# Mutational analysis of a minibinder against a ThsB TIR-like domain

The target was the TIR-like domain-containing protein ThsB from Bacteroidota, a component of the Thoeris antiphage defence system.

Target sequence: MARKTFFSFHYGNDVWRANIVRNSWVTQDRQAAGFVDAADFEEVKKGGDAAIKKWIREQLNGTSVTIVLIGSETNTRDYIKYELQQSYEKGNGLLGIYIHQVKDKDGKTSIKGSNQFGVIGKDSAGKDVYFSTDYPCYDWINDNGYANLGSWIEAAAKKAGR

The starting design was a minibinder of 79 residues: NDDNTRDVRVIIDAKDVDEVQVAALGEPVEVDKDNIKISKDKVEIDMEVDLDTIYVVIQYYKNKKGLLKFTETIFKVKN

Backbone model:
Amino acid sequence: MARKTFFSFHYGNDVWRANIVRNSWVTQDRQAAGFVDAADFEEVKKGGDAAIKKWIREQLNGTSVTIVLIGSETNTRDYIKYELQQSYEKGNGLLGIYIHQVKDKDGKTSIKGSNQFGVIGKDSAGKDVYFSTDYPCYDWINDNGYANLGSWIEAAAKKAGR
Amino acid sequence: NDDNTRDVRVIIDAKDVDEVQVAALGEPVEVDKDNIKISKDKVEIDMEVDLDTIYVVIQYYKNKKGLLKFTETIFKVKN
Repeated sequence: MARKTFFSFHYGNDVWRANIVRNSWVTQDRQAAGFVDAADFEEVKKGGDAAIKKWIREQLNGTSVTIVLIGSETNTRDYIKYELQQSYEKGNGLLGIYIHQVKDKDGKTSIKGSNQFGVIGKDSAGKDVYFSTDYPCYDWINDNGYANLGSWIEAAAKKAGR
Repeated sequence: NDDNTRDVRVIIDAKDVDEVQVAALGEPVEVDKDNIKISKDKVEIDMEVDLDTIYVVIQYYKNKKGLLKFTETIFKVKN
């Protein structure tokens, strides 16, 4: 059964690389969320912090897995921490994918970004949960993401009980 | 062409496209600029494709602030 997956990425910097990954999922008759038309997001931004957070929650509805696509500036993106916090709270599977080695439209690679997004929640013992220490991060190129994305998503979902 | 490929012209009815990207099998597909024609009302791409392989063409639209949106066209040429 295909899983609806939320893709989190830096829209302005990484969209070409993110589309390579996202489209490998979508073109196999699978469902994705989290892509935002920049014009639609600009309208959401006019509604302020609450409107942006509401939009994020709506995009997460019906998803079972959240993937952070990690480019050079992903960890500086506004609302990335909120997306991860909400994903954790709803019980989504979580994983990261480094995309810096995916060539952009000009054939250029980038530098590896950070998977450090801070505390995303608390476990049942009250201990802080960190994306960087508690979840796997794969490399799209080095780890053969095209062949393995489906099994990465399934493993993340099963770990989360989804 | 060999037995597993075909030369195609992909025609996409799309207004005001600024750039296109082609992808297949989780990778960018290189297309010579001379084989991409973007006009006011359409995009035409001449390319050799592998049969039974899913291709995506991503149409990018920009305004004075930068990237505005993108759309996708998905196709497969059957053997």

The site on the target combined helical residues, including V15, W16, N19, I20 and N23, with loop residues such as D37, K103 to K105, W140 and I141. It offered hydrophobic surface bordered by polar and charged groups.

All structures and outcomes described here were computed from models of the interface, not measured. Every mutation was in the binder, and each variant was built on and compared with the working design, the best obtained up to that point.

## 1. Variant L25R/L68S/E72S

L25R/L68S/E72S gave a predicted gain and became the working design. In a binder loop, R25 lay against target Y146 as leucine had. On strand 6, S68 lost the leucine's backbone hydrogen bond to target A38 and only grazed D37 and A39. S72 gave up a salt bridge to target R22 but kept the hydrogen bond to N23.

The pose also shifted, bringing binder A23 against target I20 and moving the hydrogen bonding of binder Q21 from the backbone of target W16 to that of K103 and D104. The benefit may have come from this reseating.

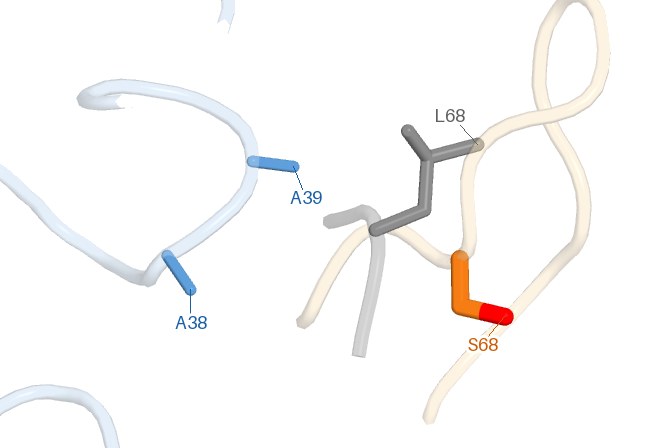
L68S near target A38 and A39, with the old side chain in gray, the new one in orange and target residues in blue. These views use one predicted model apiece and draw its polar contacts as dashes; a bond that most other predictions lack is treated as absent in the text.

## 2. Variant Q21M/Y60K

A predicted gain followed from Q21M/Y60K, and both mutations were carried forward. On strand 2, methionine traded the glutamine's backbone hydrogen bonds for packing against target W16, I20, D104 and K105. On strand 5, K60 rested on target W16, which Y60 had by then only brushed. Binder E19 and I58 also reached this tryptophan. Flexible aliphatic chains fit well around an indole ring, so fuller burial of W16 was a plausible explanation.

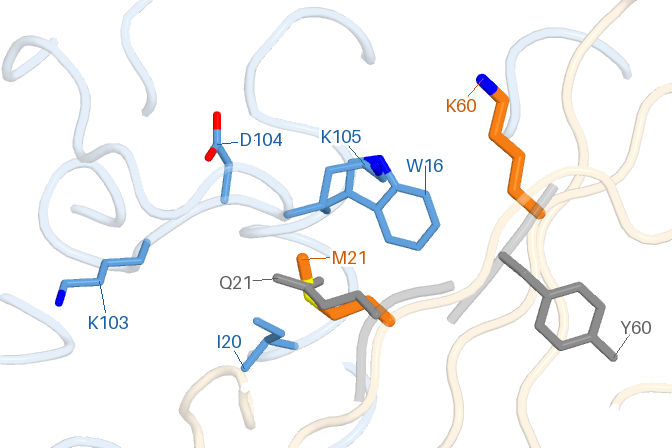
Q21M and Y60K with target W16, I20, K103, D104 and K105.

## 3. Variant L67V/I74V

L67V/I74V left the prediction essentially unchanged and was not retained. Both mutations shortened side chains on strand 6. V67 lost the leucine's packing against target A39 and E42 and merely skimmed D40, while V74 still met target T27. The leucine's contacts appeared to contribute little.

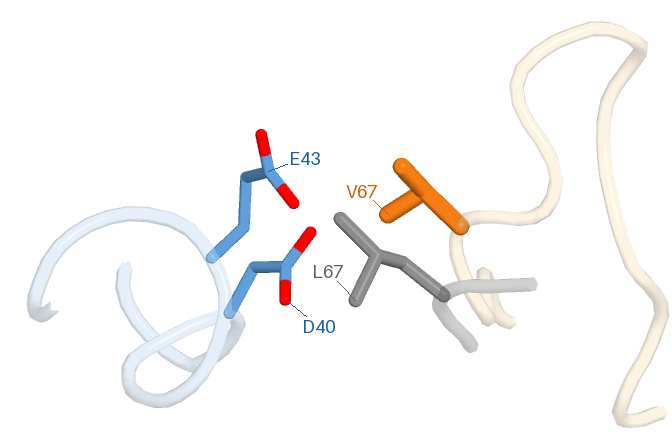
L67V near target D40 and E43, with the old binder superimposed on the new pose.

## 4. Variant E19Q/L67R/F70R

E19Q/L67R/F70R produced a large predicted loss and was discarded. Q19, on strand 2, stayed against target W16 and K105 without the salt bridge to the lysine, while R67 formed one with target D40. On strand 6, F70 had covered target V15, W16, N19 and D37, with a backbone hydrogen bond to D37; arginine retained only V15 and W16. Placing a charge on this hydrophobic patch was a likely cost, although the accompanying mutations may have contributed.

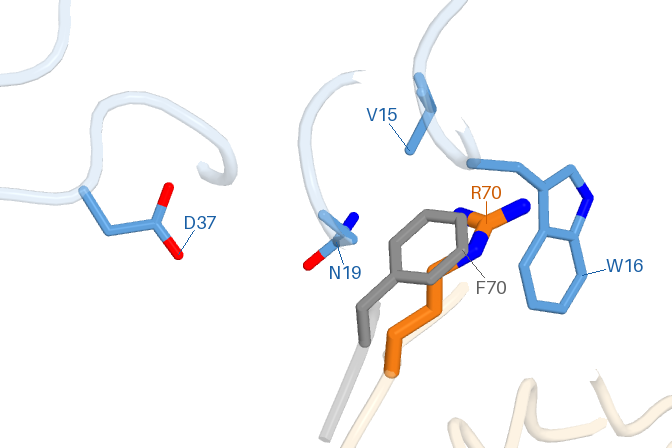
F70R with target V15, W16, N19 and D37.

## 5. Variant E19D/G26F/S72A

With E19D/G26F/S72A the predicted loss was large, and the working design stood. The complex could not be modelled reliably, so the new contacts were unknown. Previously, binder E19 had paired with target K105, S72 had hydrogen-bonded to target N23, and the backbone of G26 had bonded to target W140. Alanine removed a bonding hydroxyl, and phenylalanine may have crowded or distorted a closely approaching loop, but neither effect was isolated.

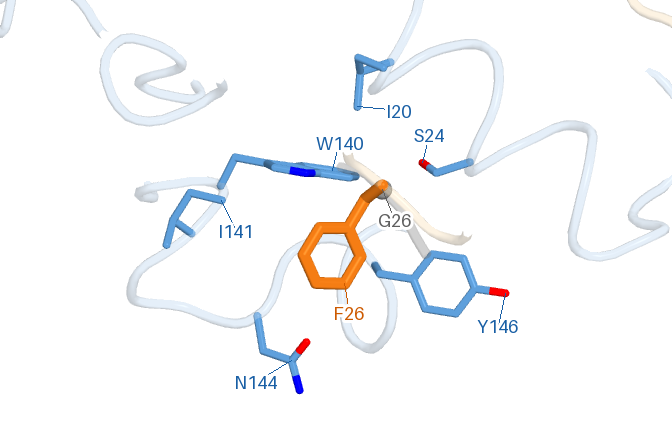
G26F with target I20, S24, W140, I141, N144 and Y146.

## 6. Variant N63H/F70M

N63H/F70M was set aside after a predicted loss. Position 63, on strand 5, remained in marginal contact with target A39. M70 kept target V15 and W16 but lost N19 and D37, and the salt bridges from binder K65 and K69 to target E43 and D40 disappeared. Since methionine is also hydrophobic, the result suggested that the broad, rigid ring of phenylalanine mattered.

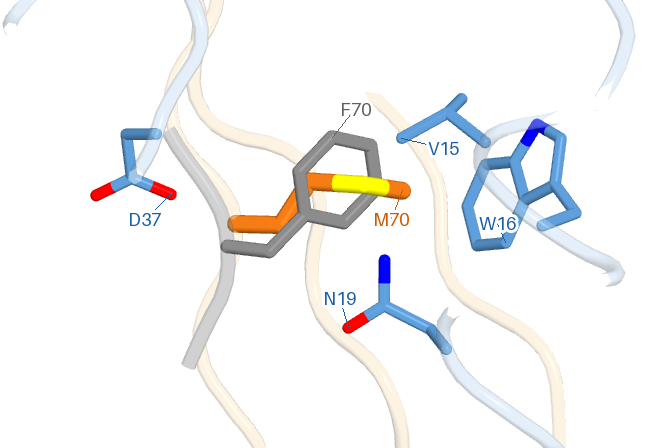
F70M with target V15, W16, N19 and D37.

## 7. Variant E19D/F70L/I74V

The combination E19D/F70L/I74V brought a predicted loss and was rejected. D19 preserved the salt bridge to target K105, and V74 still touched target T27. L70 retained target V15, N19 and the backbone bond to D37 but no longer reached W16, and binder K65 and K69 again lost their salt bridges. With the other contacts of positions 19 and 74 intact, removal of the aromatic ring was the likeliest cause.

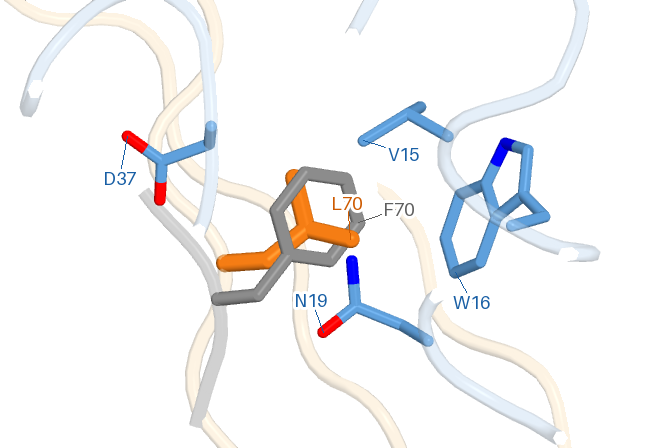
F70L with target V15, W16, N19 and D37.

## 8. Variant P28M/D34S/K64E

P28M/D34S/K64E yielded a predicted gain and replaced the working design. All three positions lay in loops. P28 had touched target I20, V102 and K103, whereas methionine met only K103. Positions 34 and 64 made no persistent contact with the target before or after. The contacts did not explain the gain.

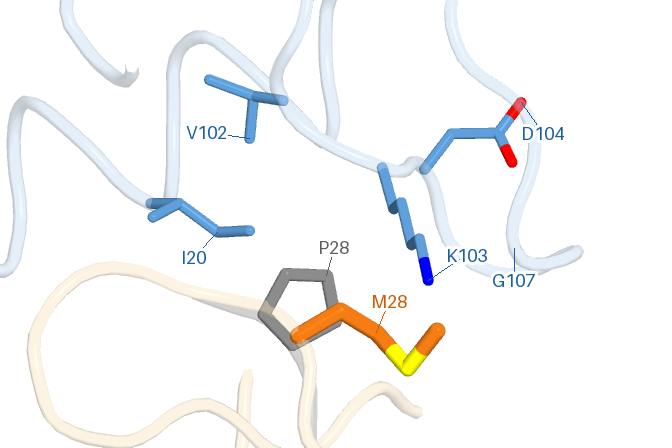
P28M with target I20, V102, K103, D104 and G107.

## 9. Variant E19Q/K65D

For E19Q/K65D the outcome was a predicted loss, and neither mutation was kept. Q19 remained against target W16 and K105 but could not form the salt bridge. In its loop, K65 had paired with target E43 while lying near the like-charged K46; aspartate made no stable contact. Either lost ion pair could have mattered, as could introducing an acid near an acidic stretch of the target.

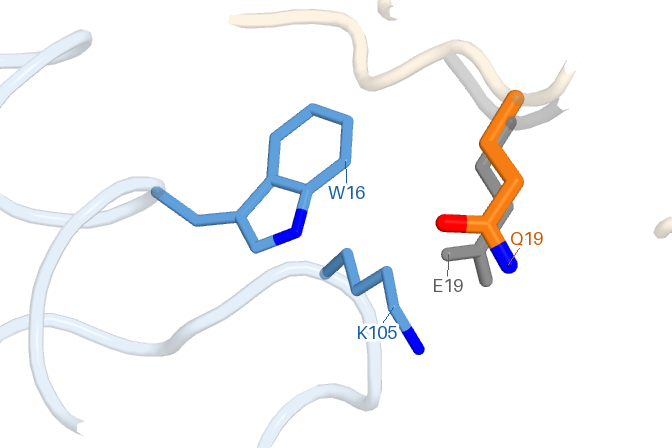
E19Q with target W16 and K105.

## 10. Variant L67M/I74V

L67M/I74V made no appreciable difference to the prediction, so the working design was maintained. M67 kept target A39 but lost E42, and V74 preserved the contact with target T27. As in variant 3, both positions seemed tolerant of modest hydrophobic substitutions.

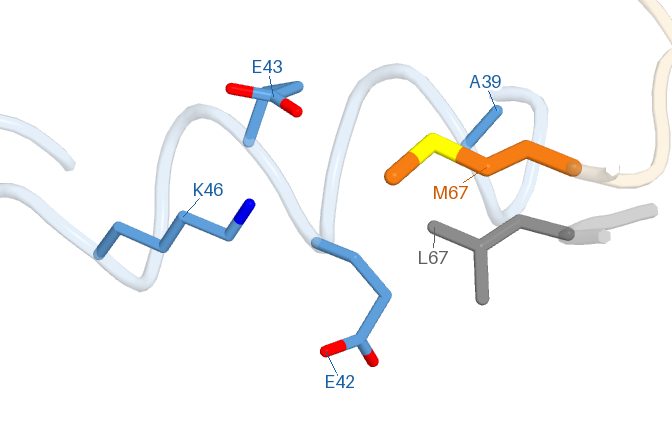
L67M with target A39, E42, E43 and K46.

## 11. Variant E19L/V20S

A predicted loss accompanied E19L/V20S, which was dropped. L19 still lay against target W16 and K105, without the salt bridge. S20 lost the valine's slight contact with W16, and binder M21 lost target D104. Leucine offers no polar partner for a lysine, and serine favors a strand less than valine does, so either could have weakened the fit of strand 2.

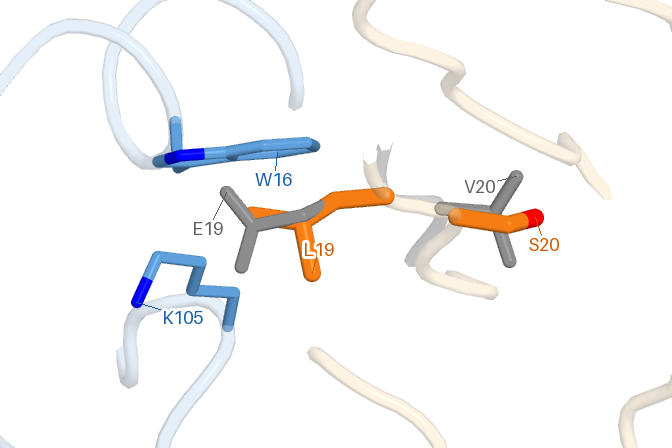
E19L and V20S with target W16 and K105.

## 12. Variant V56S/Y61Q

V56S/Y61Q resulted in a predicted gain and was adopted as the working design. Both positions lay on strand 5. Serine kept the valine's contact with target N23 and added a hydrogen bond to it, while position 61 had no lasting target contact in either form. A small hydroxyl plausibly suited the asparagine amide, although Y61Q could have acted indirectly. The gain came despite binder F70 losing its contact with target N19 and its backbone bond to D37.

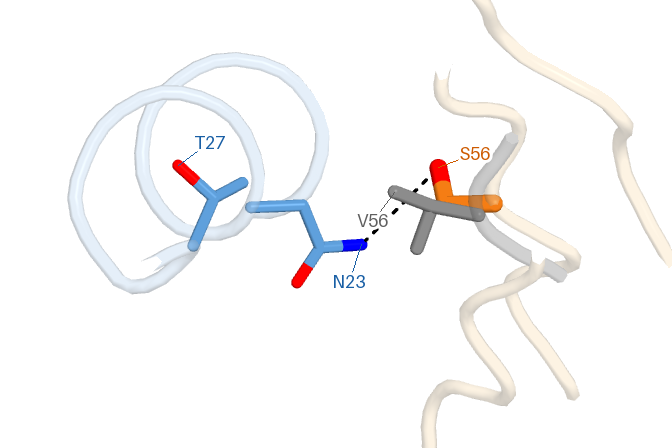
V56S with target N23 and T27.

## 13. Variant S68L/S72K

S68L/S72K led to a predicted loss and was not pursued. By this stage S68 had recovered the backbone hydrogen bond to target A38, but the restored leucine made no consistent contact. K72 lay along target N23 and V26 without the serine's hydrogen bond, and binder A23 and S56 lost packing against target I20 and N23, respectively. Larger side chains may have prevented strand 6 from settling closely in this pose.

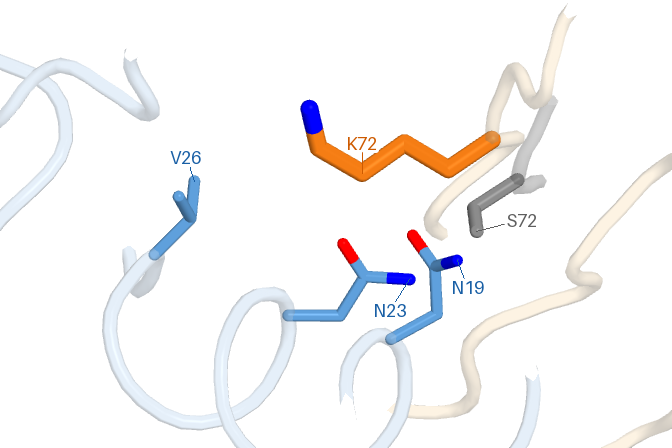
S72K with target N19, N23 and V26.

## 14. Variant E27Q/L67A

The prediction for E27Q/L67A was effectively level with the working design, which was kept. Loop residue 27 touched target I141 whether charged or neutral. A67 retained target A39 but lost A38 and E42. Neither the charge at 27 nor the bulk at 67 appeared necessary.

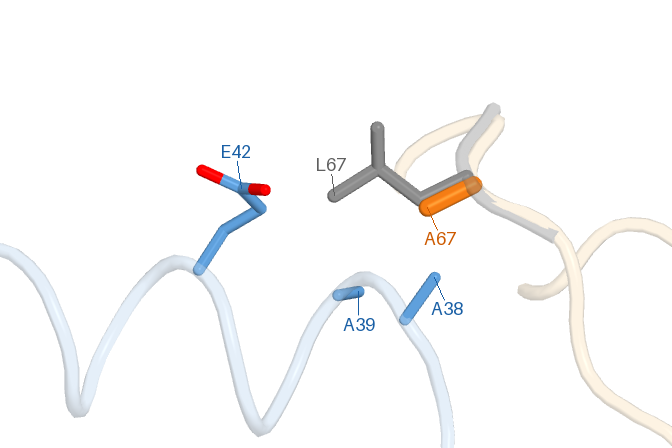
L67A with target A38, A39 and E42.

## 15. Variant R25K/K65P/L67M

R25K/K65P/L67M registered a predicted loss and was abandoned. K25 stayed against target Y146, and P65 contacted target E43, which the lysine now scarcely reached. M67 moved from target A38, A39 and E42 to Y11. Some packing was added elsewhere, but the hydrogen bonds from binder S56 to target N23 and from binder S68 to target A38 were lost. Because L67M had been tolerated in variant 10, proline may have displaced the start of strand 6 by constraining the preceding loop.

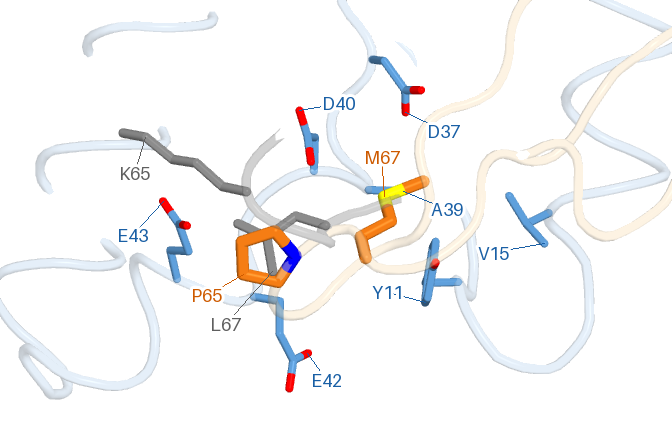
L67M and K65P with target Y11, V15, D37, A39, D40, E42 and E43, with the old binder superimposed on the new pose.

## 16. Variant E27Q/S56Q/I58H

E27Q/S56Q/I58H returned a predicted loss, leaving the working design in place. Q27 still touched target I141. On strand 5, Q56 hydrogen-bonded to the backbone of target N23, and H58 bonded to the same residue while keeping the isoleucine's contacts with W16, N19 and I20. Binder S72 lost its own bond to N23. Since E27Q had been tolerated in variant 14, crowding around the asparagine, or a polar ring on hydrophobic surface, seemed more likely explanations.

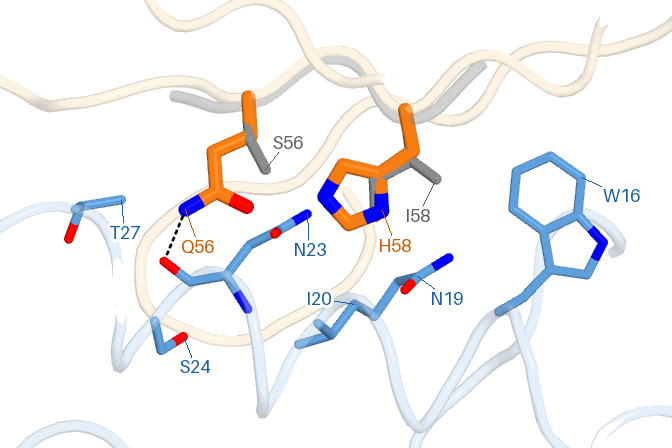
I58H and S56Q with target W16, N19, I20, N23, S24 and T27.

## 17. Variant M28D/N63M

A large predicted loss resulted from M28D/N63M, and it was discarded. Position 63 again only grazed target A39. M28 had rested against target K103, whereas aspartate made only faint contact with it and I20, and formed no salt bridge. Proline and methionine had both supplied nonpolar surface here, so a short, charged side chain was probably a poor match.

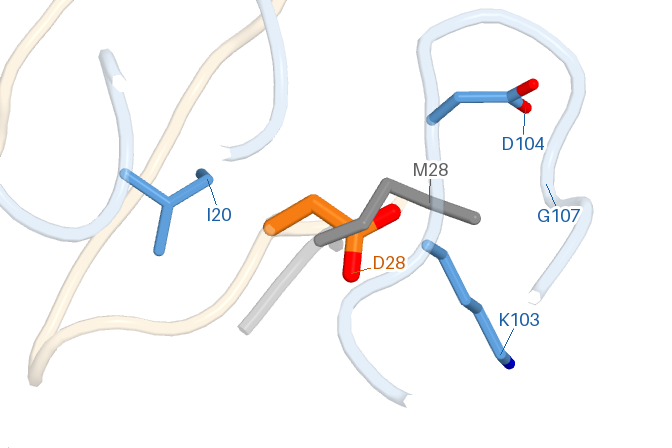
M28D with target I20, K103, D104 and G107.

## 18. Variant E19N/L67M

E19N/L67M was predicted to be about neutral and was not carried forward. N19 of the binder kept target W16 and K105 without the salt bridge, and M67 touched target A39 and E42 but not A38. Binder S56 also lost its hydrogen bond to target N23. Neither that bond nor the salt bridge therefore seemed indispensable, cautioning against attributing earlier outcomes to them alone.

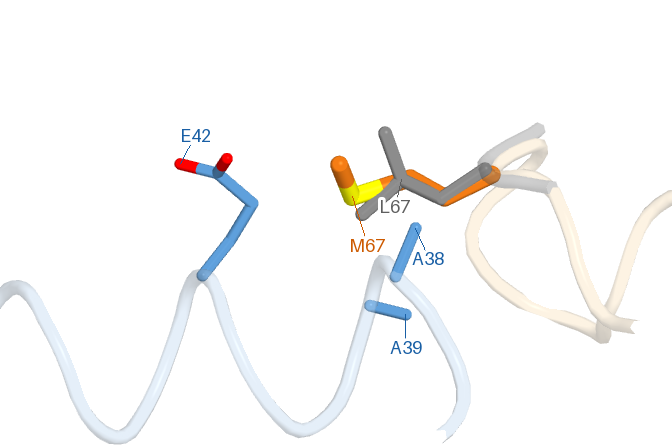
L67M with target A38, A39 and E42.

## The final design and the preferences of the target

The best design was variant 12, which showed a large predicted gain over the start and a confidently modelled interface. It carried Q21M/L25R/P28M/D34S/V56S/Y60K/Y61Q/K64E/L68S/E72S.

Final sequence: NDDNTRDVRVIIDAKDVDEVMVAARGEMVEVDKSNIKISKDKVEIDMEVDLDTIYSVIQKQKNEKGLSKFTSTIFKVKN

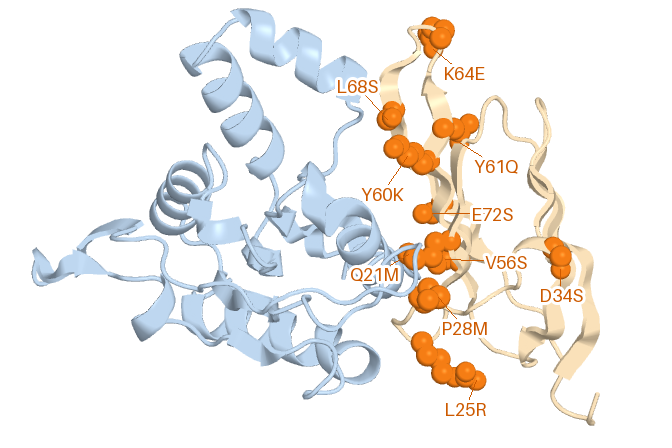
The final complex, with the target in pale blue, the binder in pale orange and side chains that differ from the start as orange spheres.

Because mutations were always made together, individual preferences remained inferences. The predictions favored nonpolar cover for target W16 and its neighbours, supplied by binder M21, I58, the aliphatic stem of K60 and the ring of F70. They also favored serines at binder positions 56 and 72 beside target N23, and at 68, where the backbone bonded to target A38. In the binder loop, G26 bonded to target W140 and a nonpolar residue at 28 met target K103. Glutamate at binder position 19 paired with target K105, although asparagine was tolerated, and positions 27, 67 and 74 accepted the conservative or smaller substitutions described above.

The predictions disfavored variants that replaced binder F70, enlarged G26 or the interface serines, put histidine at 58 or aspartate at 28, or introduced aspartate or proline at 65. Overall, they favored a hydrophobic centre around target W16, edged by small polar side chains that allowed the binder to sit close.